User: Which surface of ribosome-binding factor A, from a Clostridiales bacterium, does this nanobody cover?

Target: MSFRIDRLNSEMRKVIADVIDNKIKDPRVTQMVSVTNVEVAKDLKTAKVYLSIFGDEDKCKATFEAIRNAAGFIRKELSVAFSEIRSVPSLEFKLDTSMQYSSKIESILEDIKNGGGNNGN

Starting nanobody: QVQLVESGGGLVQAGGSLRLSCAASGSIDDNNIMGWYRQAPGKQRELVAAINHNGKTYYADSVKGRFTISRDNAKNTVYLQMNSLKPGDTAVYYCNLIQFYNGKARVYWGQGTQVTVSS

Backbone model:
């Protein structure tokens, strides 16, 4: 009956990613999506699902809204995958600003060019 | 720590083909995206193609139908098959890996490989 929240977060992330990649049929889900993190609340009633979406800004917004509108479908797929859990959490989708990594990468490259950073990581 | 090693660049005539490879080594998390960026002289680096661990792909409009990205997860290697090359494809091509660990993005770059497409 007990489970670790960290393991639940990780396992739900994998299922949600698979559903988004392979099972959502909405044609507005056109862009590559990464589920970067899942945070299930301690009471197990809600979960935050962070999405990073690749591509043109307008198409990313449309993909995000299509996924949000499919929250019920995604939750249903979770309940199938986690049948041993009495009630899977309801999902709140959030955009992960990690897609702004291109701006952060450009800043890191500028630091290297200007003699700031010294490691290649 | 992750290191990326590109290969396969070179000089090719317009209409020709090249295949780029990039092998990732080190601590690779399953939740990753591998991809190719390119930078032509005087231009900003732009995303060309990307592929996630599940095999879902993204292509820039300028390369759709001509370039194919694929990956071998067992080797942590990404490939870019570039067909019907045009002089406008001339650039340094950089392999990229983004991995997400505990909700944090970590970004790695290769050293780049030159692709030159002559008329």

Model: It covers the target's strand residues M32, T36 and F54 and reaches helical R13, D21 and I105. All structures and binding outcomes here are computer predictions, not measurements. Numbering is sequential along each chain, not an antibody scheme. Replacements are always in the nanobody, and each variant is built on and compared with the incumbent, the best design so far.

User: What about N31A with A105N? In CDR1, N31 lies against target R13 and hydrogen-bonds to the target's V35 backbone. In CDR3, A105 grazes target S98.

Model: The variant scores below the starting design, and the model cannot place it reliably. Alanine's side chain cannot hydrogen-bond, which may matter, but A105N could also contribute.

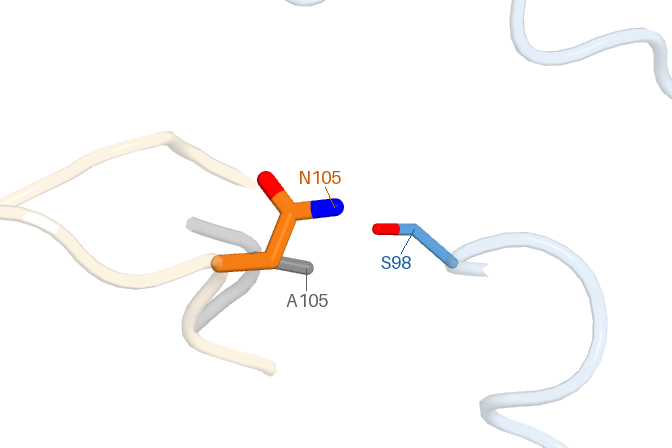
A105N near target S98, overlaid on the earlier pose, with the old side chain gray, the new orange and target residues blue. Each close-up shows one of several predicted models, with close polar atoms joined by dashes; some don't hold up in repeat predictions, and the text doesn't count them.

User: And K56R, Y58L and K104S? In CDR2, K56 brushes target D21 and M32, and Y58 rests on target G55. K104 has no steady partner.

Model: The predicted effect is strongly positive, making this the incumbent. In a shifted pose, R56 hydrogen-bonds to the target's V29 backbone, L58 meets target F54, and S104 and A105 sit by target S98. Arginine's spread-out donors and leucine's fit against an aromatic ring plausibly help, though neither is isolated.

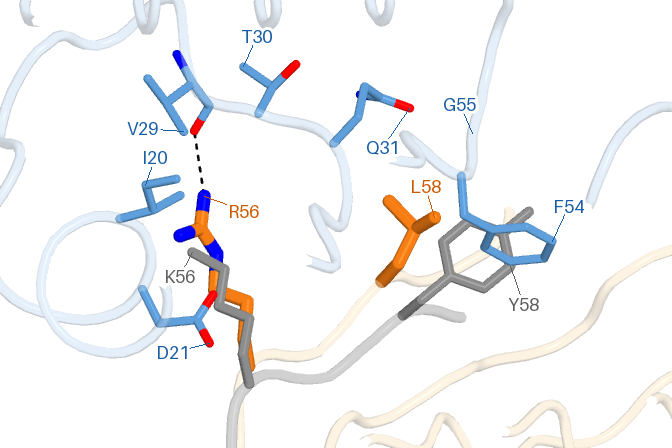
K56R and Y58L near target D21, V29, F54 and G55.

User: What of I51F, R56N and R106Y? I51 skims target M32, R56 binds the target's V29 backbone, and R106 has no lasting contact.

Model: This variant scores far below the incumbent. N56 hydrogen-bonds to target D21 instead, while the other contacts hardly change. Asparagine may be too short to reach the backbone, or F51 may crowd the nanobody's core.

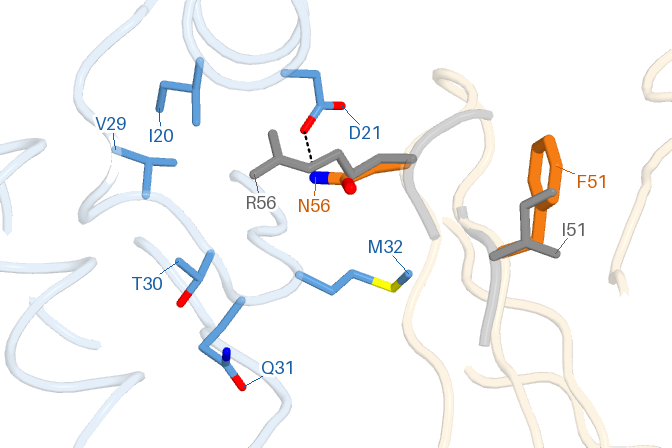
R56N and I51F near target D21, V29 and M32.

User: How about I51D, L58F and R106S? I51 is just touching target M32, L58 leans on target F54, and R106 is free.

Model: They are predicted to diminish binding sharply, and no dependable pose emerges. Position 51 usually faces into a nanobody's core, so a charge there could disturb CDR2, though this is inference.

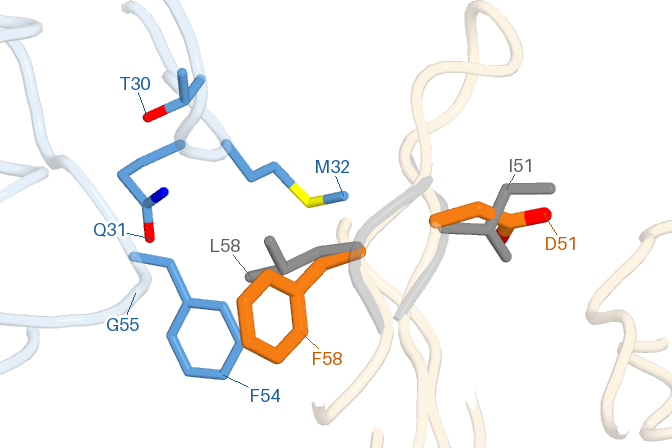
L58F and I51D, overlaid on the earlier pose, near target M32, F54 and G55.

User: And F100L with Y108G in CDR3? F100 now covers target S34, T36, S52 and M99, while Y108 has no steady partner.

Model: The variant scores about level with the incumbent, which stays. L100 retains only target M99, G108 remains free, and nanobody N102 gains target N37. The ring at 100 seems dispensable, unless that gain offsets its loss.

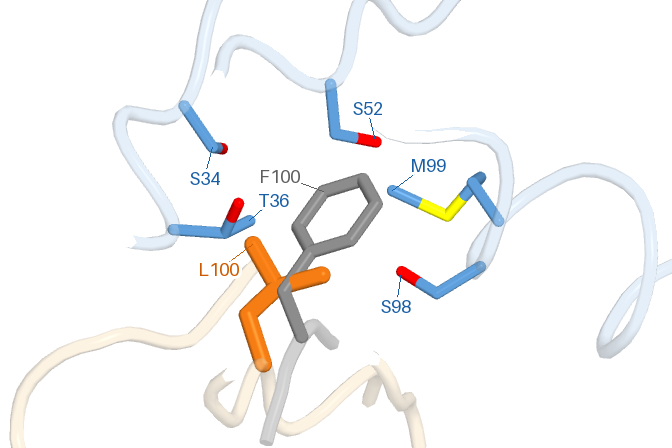
F100L near target S34, T36, S52 and M99.

User: What about F100I, N102P and R106K? F100 covers that same patch, and neither N102 nor R106 holds a contact.

Model: The predicted effect is positive, and all three carry forward. The pose shifts, with I100 against target S34 and T36, P102 against target N37, and K106 grazing target N121. The backbone of nanobody G103 hydrogen-bonds to target D96. Proline and branched isoleucine both restrict backbone motion, so they may hold CDR3 in a suitable shape.

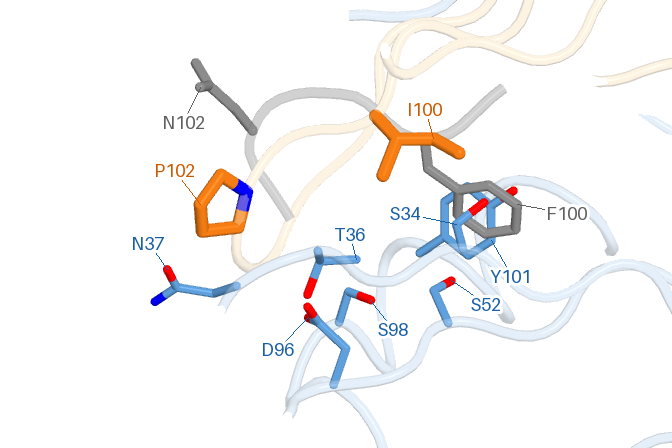
F100I and N102P near target S34, T36, N37 and D96.

User: And N52G with I98V? N52 hydrogen-bonds to target D21 and rests on target M32. I98 brushes target F54.

Model: The pair scores below the incumbent. G52 only skims target M32. V98 meets target Y101 and I105, nanobody R45 reaches target L109, and R56 forms a salt bridge with target D21. These gains apparently fail to repay the lost amide.

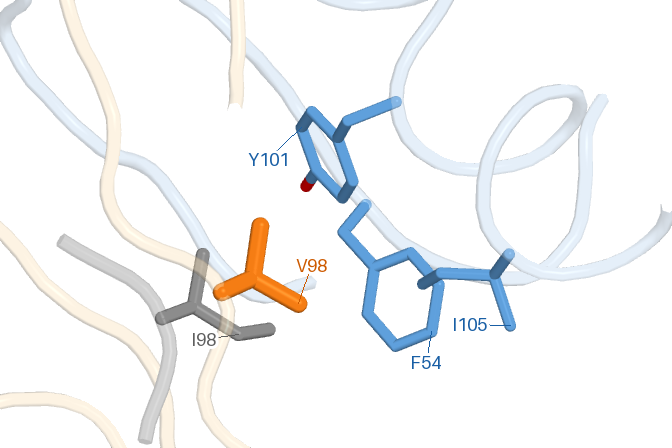
I98V near target F54, Y101 and I105.

User: What of N31T, I33M and R56E? N31 binds the target's V35 backbone, and I33 sits on target M32 and F54. R56 lies along target D21, bonding to its backbone and that of V29.

Model: The predicted effect is strongly negative, with no trustworthy pose. Glutamate cannot donate those bonds and may repel target D21, but the CDR1 replacements could share the cost.

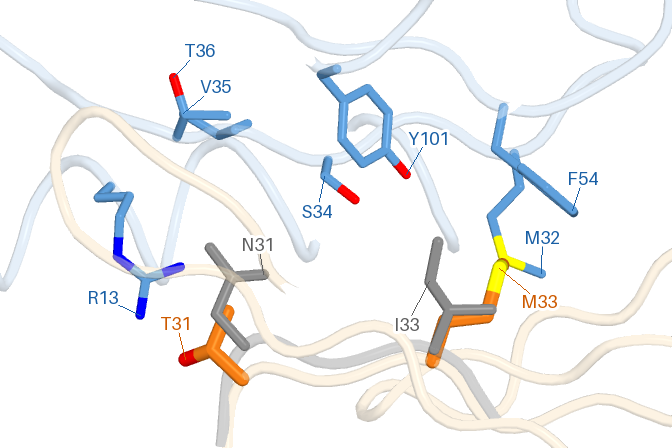
I33M and N31T, overlaid on the earlier pose, near target R13, M32, V35 and F54.

User: How about I33F, A50F and Y101R? I33 contacts target M32 and F54, which A50 lightly touches. Nanobody Y101 grazes target T36 and D96.

Model: This scores far below the incumbent. F33 keeps its partners, F50 reaches target I108 and I112, and R101 brushes target M99. Nanobody N31 and Y37 gain bonds to target S34 and D111, respectively. However, L47 and L58 leave target F54, and G103 loses target D96. The added rings probably wedge the nanobody into a poorer position.

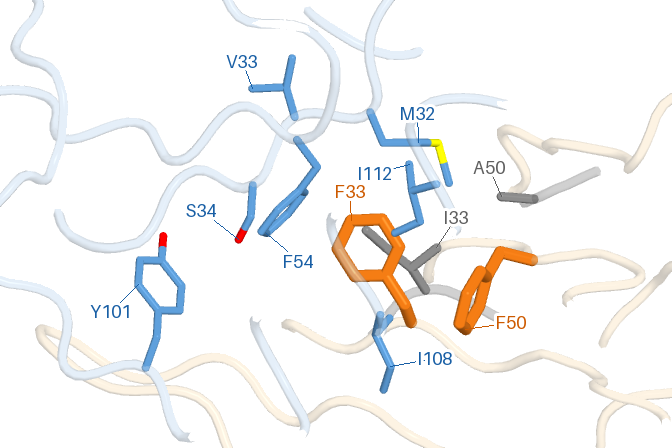
I33F and A50F near target M32, F54, I108 and I112.

User: And R56I, L58I and K106R? R56 bonds to the target's D21 and V29 backbone, L58 meets target F54, and K106 skims target N121.

Model: They are predicted to diminish binding. I56 lies against target D21 and M32, I58 against target M32 and F54, and R106 is free. Nonpolar contact seems a poor substitute for arginine's hydrogen bonds.

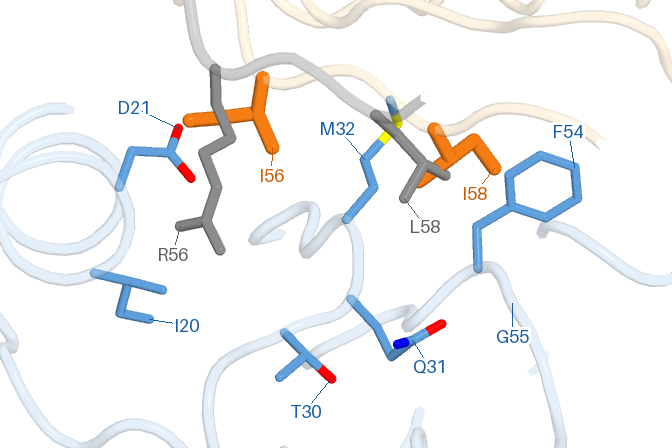
R56I and L58I near target D21, M32 and F54.

User: What about I98V, G103S and Y108F? I98 brushes target F54, G103 bonds to target D96, and Y108 has no partner.

Model: The predicted effect is neutral, so the incumbent stays. The pose shifts and L58 gains target M32, while V98 and F108 hold no contacts. Nanobody S103 keeps the bond, which uses its backbone. Tolerance of I98V here suggests that N52G caused the earlier drop.

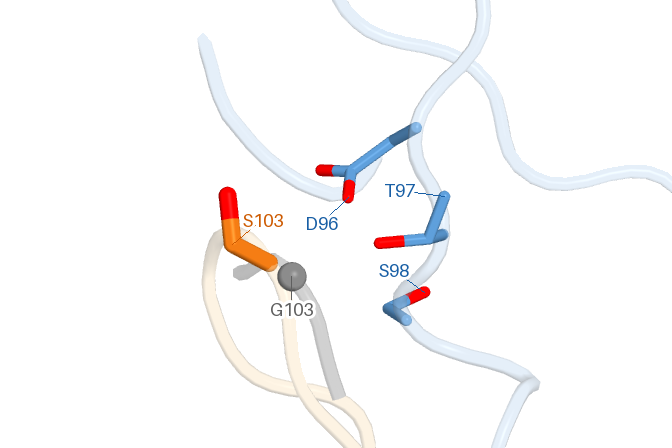
G103S near target D96, T97 and S98.

User: And L58F, I100M and Y101F? L58 rests on target F54, I100 on target S34 and T36, and Y101 grazes target T36 and D96.

Model: The variant scores below the incumbent. In a shifted pose, F58 leaves target F54 and only skims target T30, Q31 and M32. M100 loses target T36, F101 changes little, and N31 gains a bond to target S34. The new shapes at 58 and 100 probably fit less snugly.

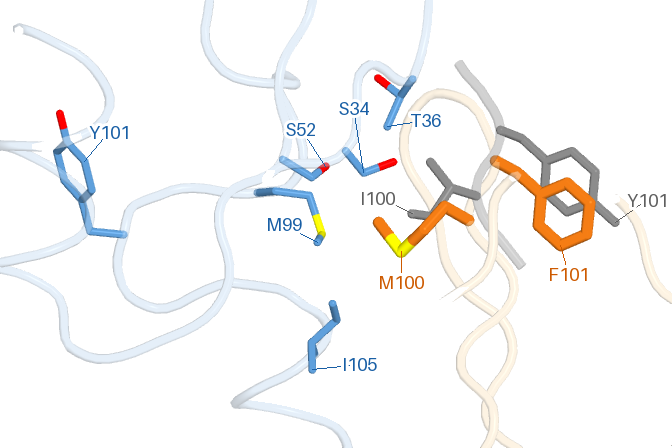
I100M and Y101F near target S34, T36 and M99.

User: What of N31D with Y101R? N31 bonds to the target's V35 backbone, and Y101 lightly touches target T36 and D96.

Model: The predicted effect is negative. D31 trades the backbone bond for a salt bridge with target R13, and R101 stays peripheral. The pose shifts and I100 loses target T36. An exposed charge pair may be worth less than the amide's anchoring.

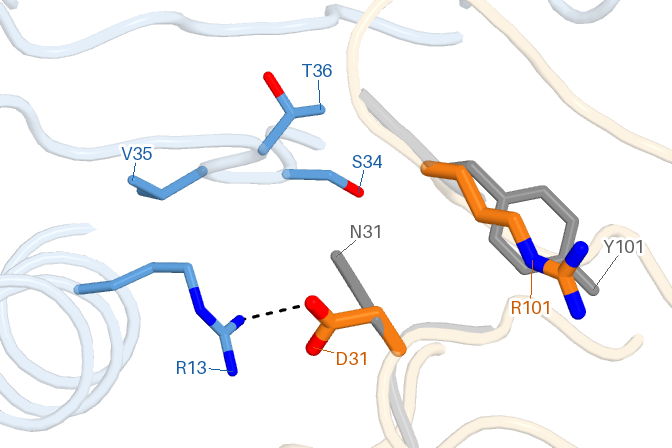
N31D and Y101R near target R13, V35 and T36.

User: How about H53V in CDR2 with A105Q? Neither old residue steadily contacts the incumbent's target.

Model: The pair is predicted to boost binding and carries forward. V53 remains free, but Q105 lies against target M99 and hydrogen-bonds to target S103. The pose shifts, and nanobody D30 forms a salt bridge with target K14. Glutamine's reach is a likely reason, though H53V may act indirectly.

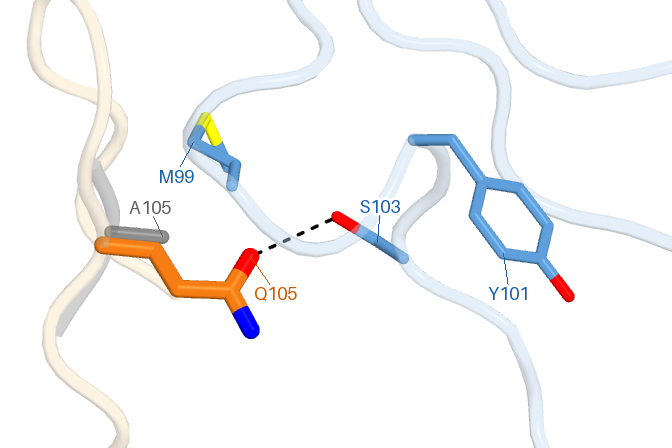
A105Q near target M99, Y101 and S103.

User: And N52Y, Y101L and P102N? N52 engages target D21 and M32, Y101 brushes target T36, D96 and M99, and P102 meets target N37.

Model: The variant scores far below the incumbent and cannot be placed with confidence. Tyrosine may be too bulky for the amide's site, and removing proline may loosen CDR3.

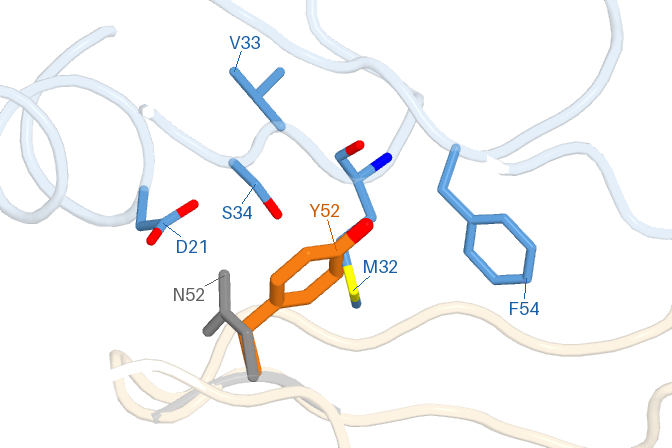
N52Y, overlaid on the earlier pose, near target D21 and M32.

User: What about N52F, S104M and V107N? N52 has those same partners, S104 skims target M99, and V107 skims target D111.

Model: The predicted effect is strongly negative, again without a reliable pose. Glycine, tyrosine and phenylalanine at 52 all accompany losses, suggesting that the small amide matters, although none appears alone.

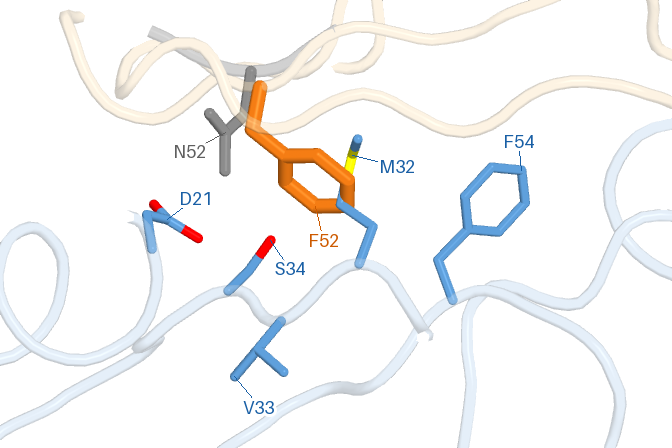
N52F, overlaid on the earlier pose, near target D21, M32 and F54.

User: And R56K, I100F and G103R? R56 contacts target D21 and the V29 backbone, I100 covers target S34 and T36, and G103 bonds to target D96.

Model: They are predicted to diminish binding. F100 adds target M99 and Y101, and R103 forms a salt bridge with target E39 but loses D96. K56 stays against target D21 without the V29 bond. The lost backbone bonds probably outweigh the gains.

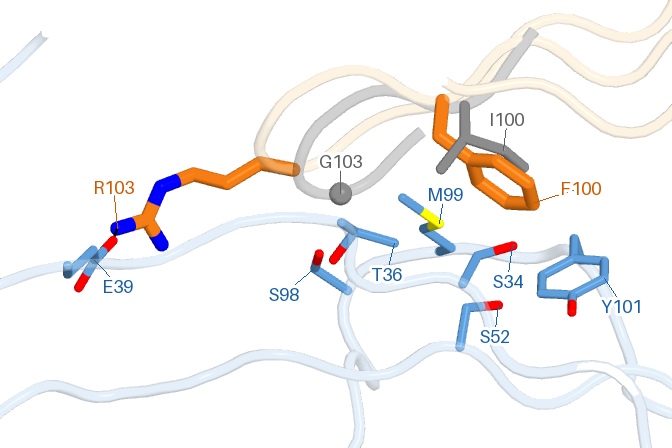
I100F and G103R near target S34, T36, E39 and M99.

User: Which design is best overall?

Model: The one carrying H53V, K56R, Y58L, F100I, N102P, K104S, A105Q and R106K. It scores far above the start, with a confidently predicted interface.

Its sequence: QVQLVESGGGLVQAGGSLRLSCAASGSIDDNNIMGWYRQAPGKQRELVAAINVNGRTLYADSVKGRFTISRDNAKNTVYLQMNSLKPGDTAVYYCNLIQIYPGSQKVYWGQGTQVTVSS

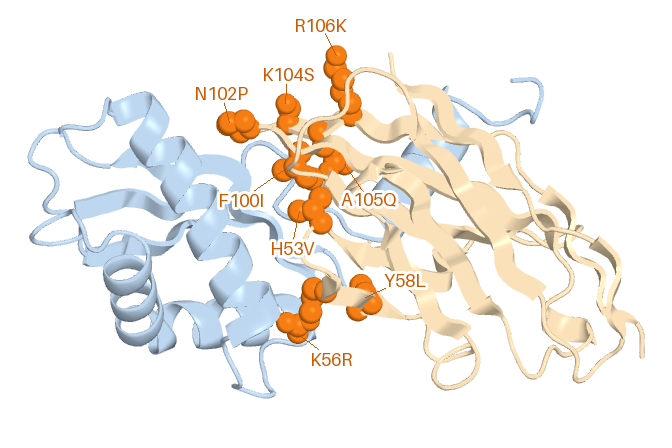
The final complex, with the target pale blue, the nanobody pale orange and side chains that differ from the start as orange spheres.

User: What does this target want from a binder?

Model: Although grouped replacements blur individual credit, the predictions favor precise hydrogen bonds around a modestly sized nonpolar center. That means asparagine at 31 for the target's V35 backbone, asparagine at 52 for target D21, and arginine at 56 for the target's V29 backbone. Nanobody I33, L47, A50 and L58 cover target M32 and F54.

In CDR3, they favor isoleucine at 100 over target S34 and T36, proline at 102 beside target N37, a small residue at 103 bonding to target D96, and glutamine at 105 reaching target M99 and S103. Positions 98 and 108 look more tolerant.

They disfavor added aromatic bulk at 33, 50, 52 and 58, replacing I51, a negative charge at 56, and trading backbone hydrogen bonds for salt bridges.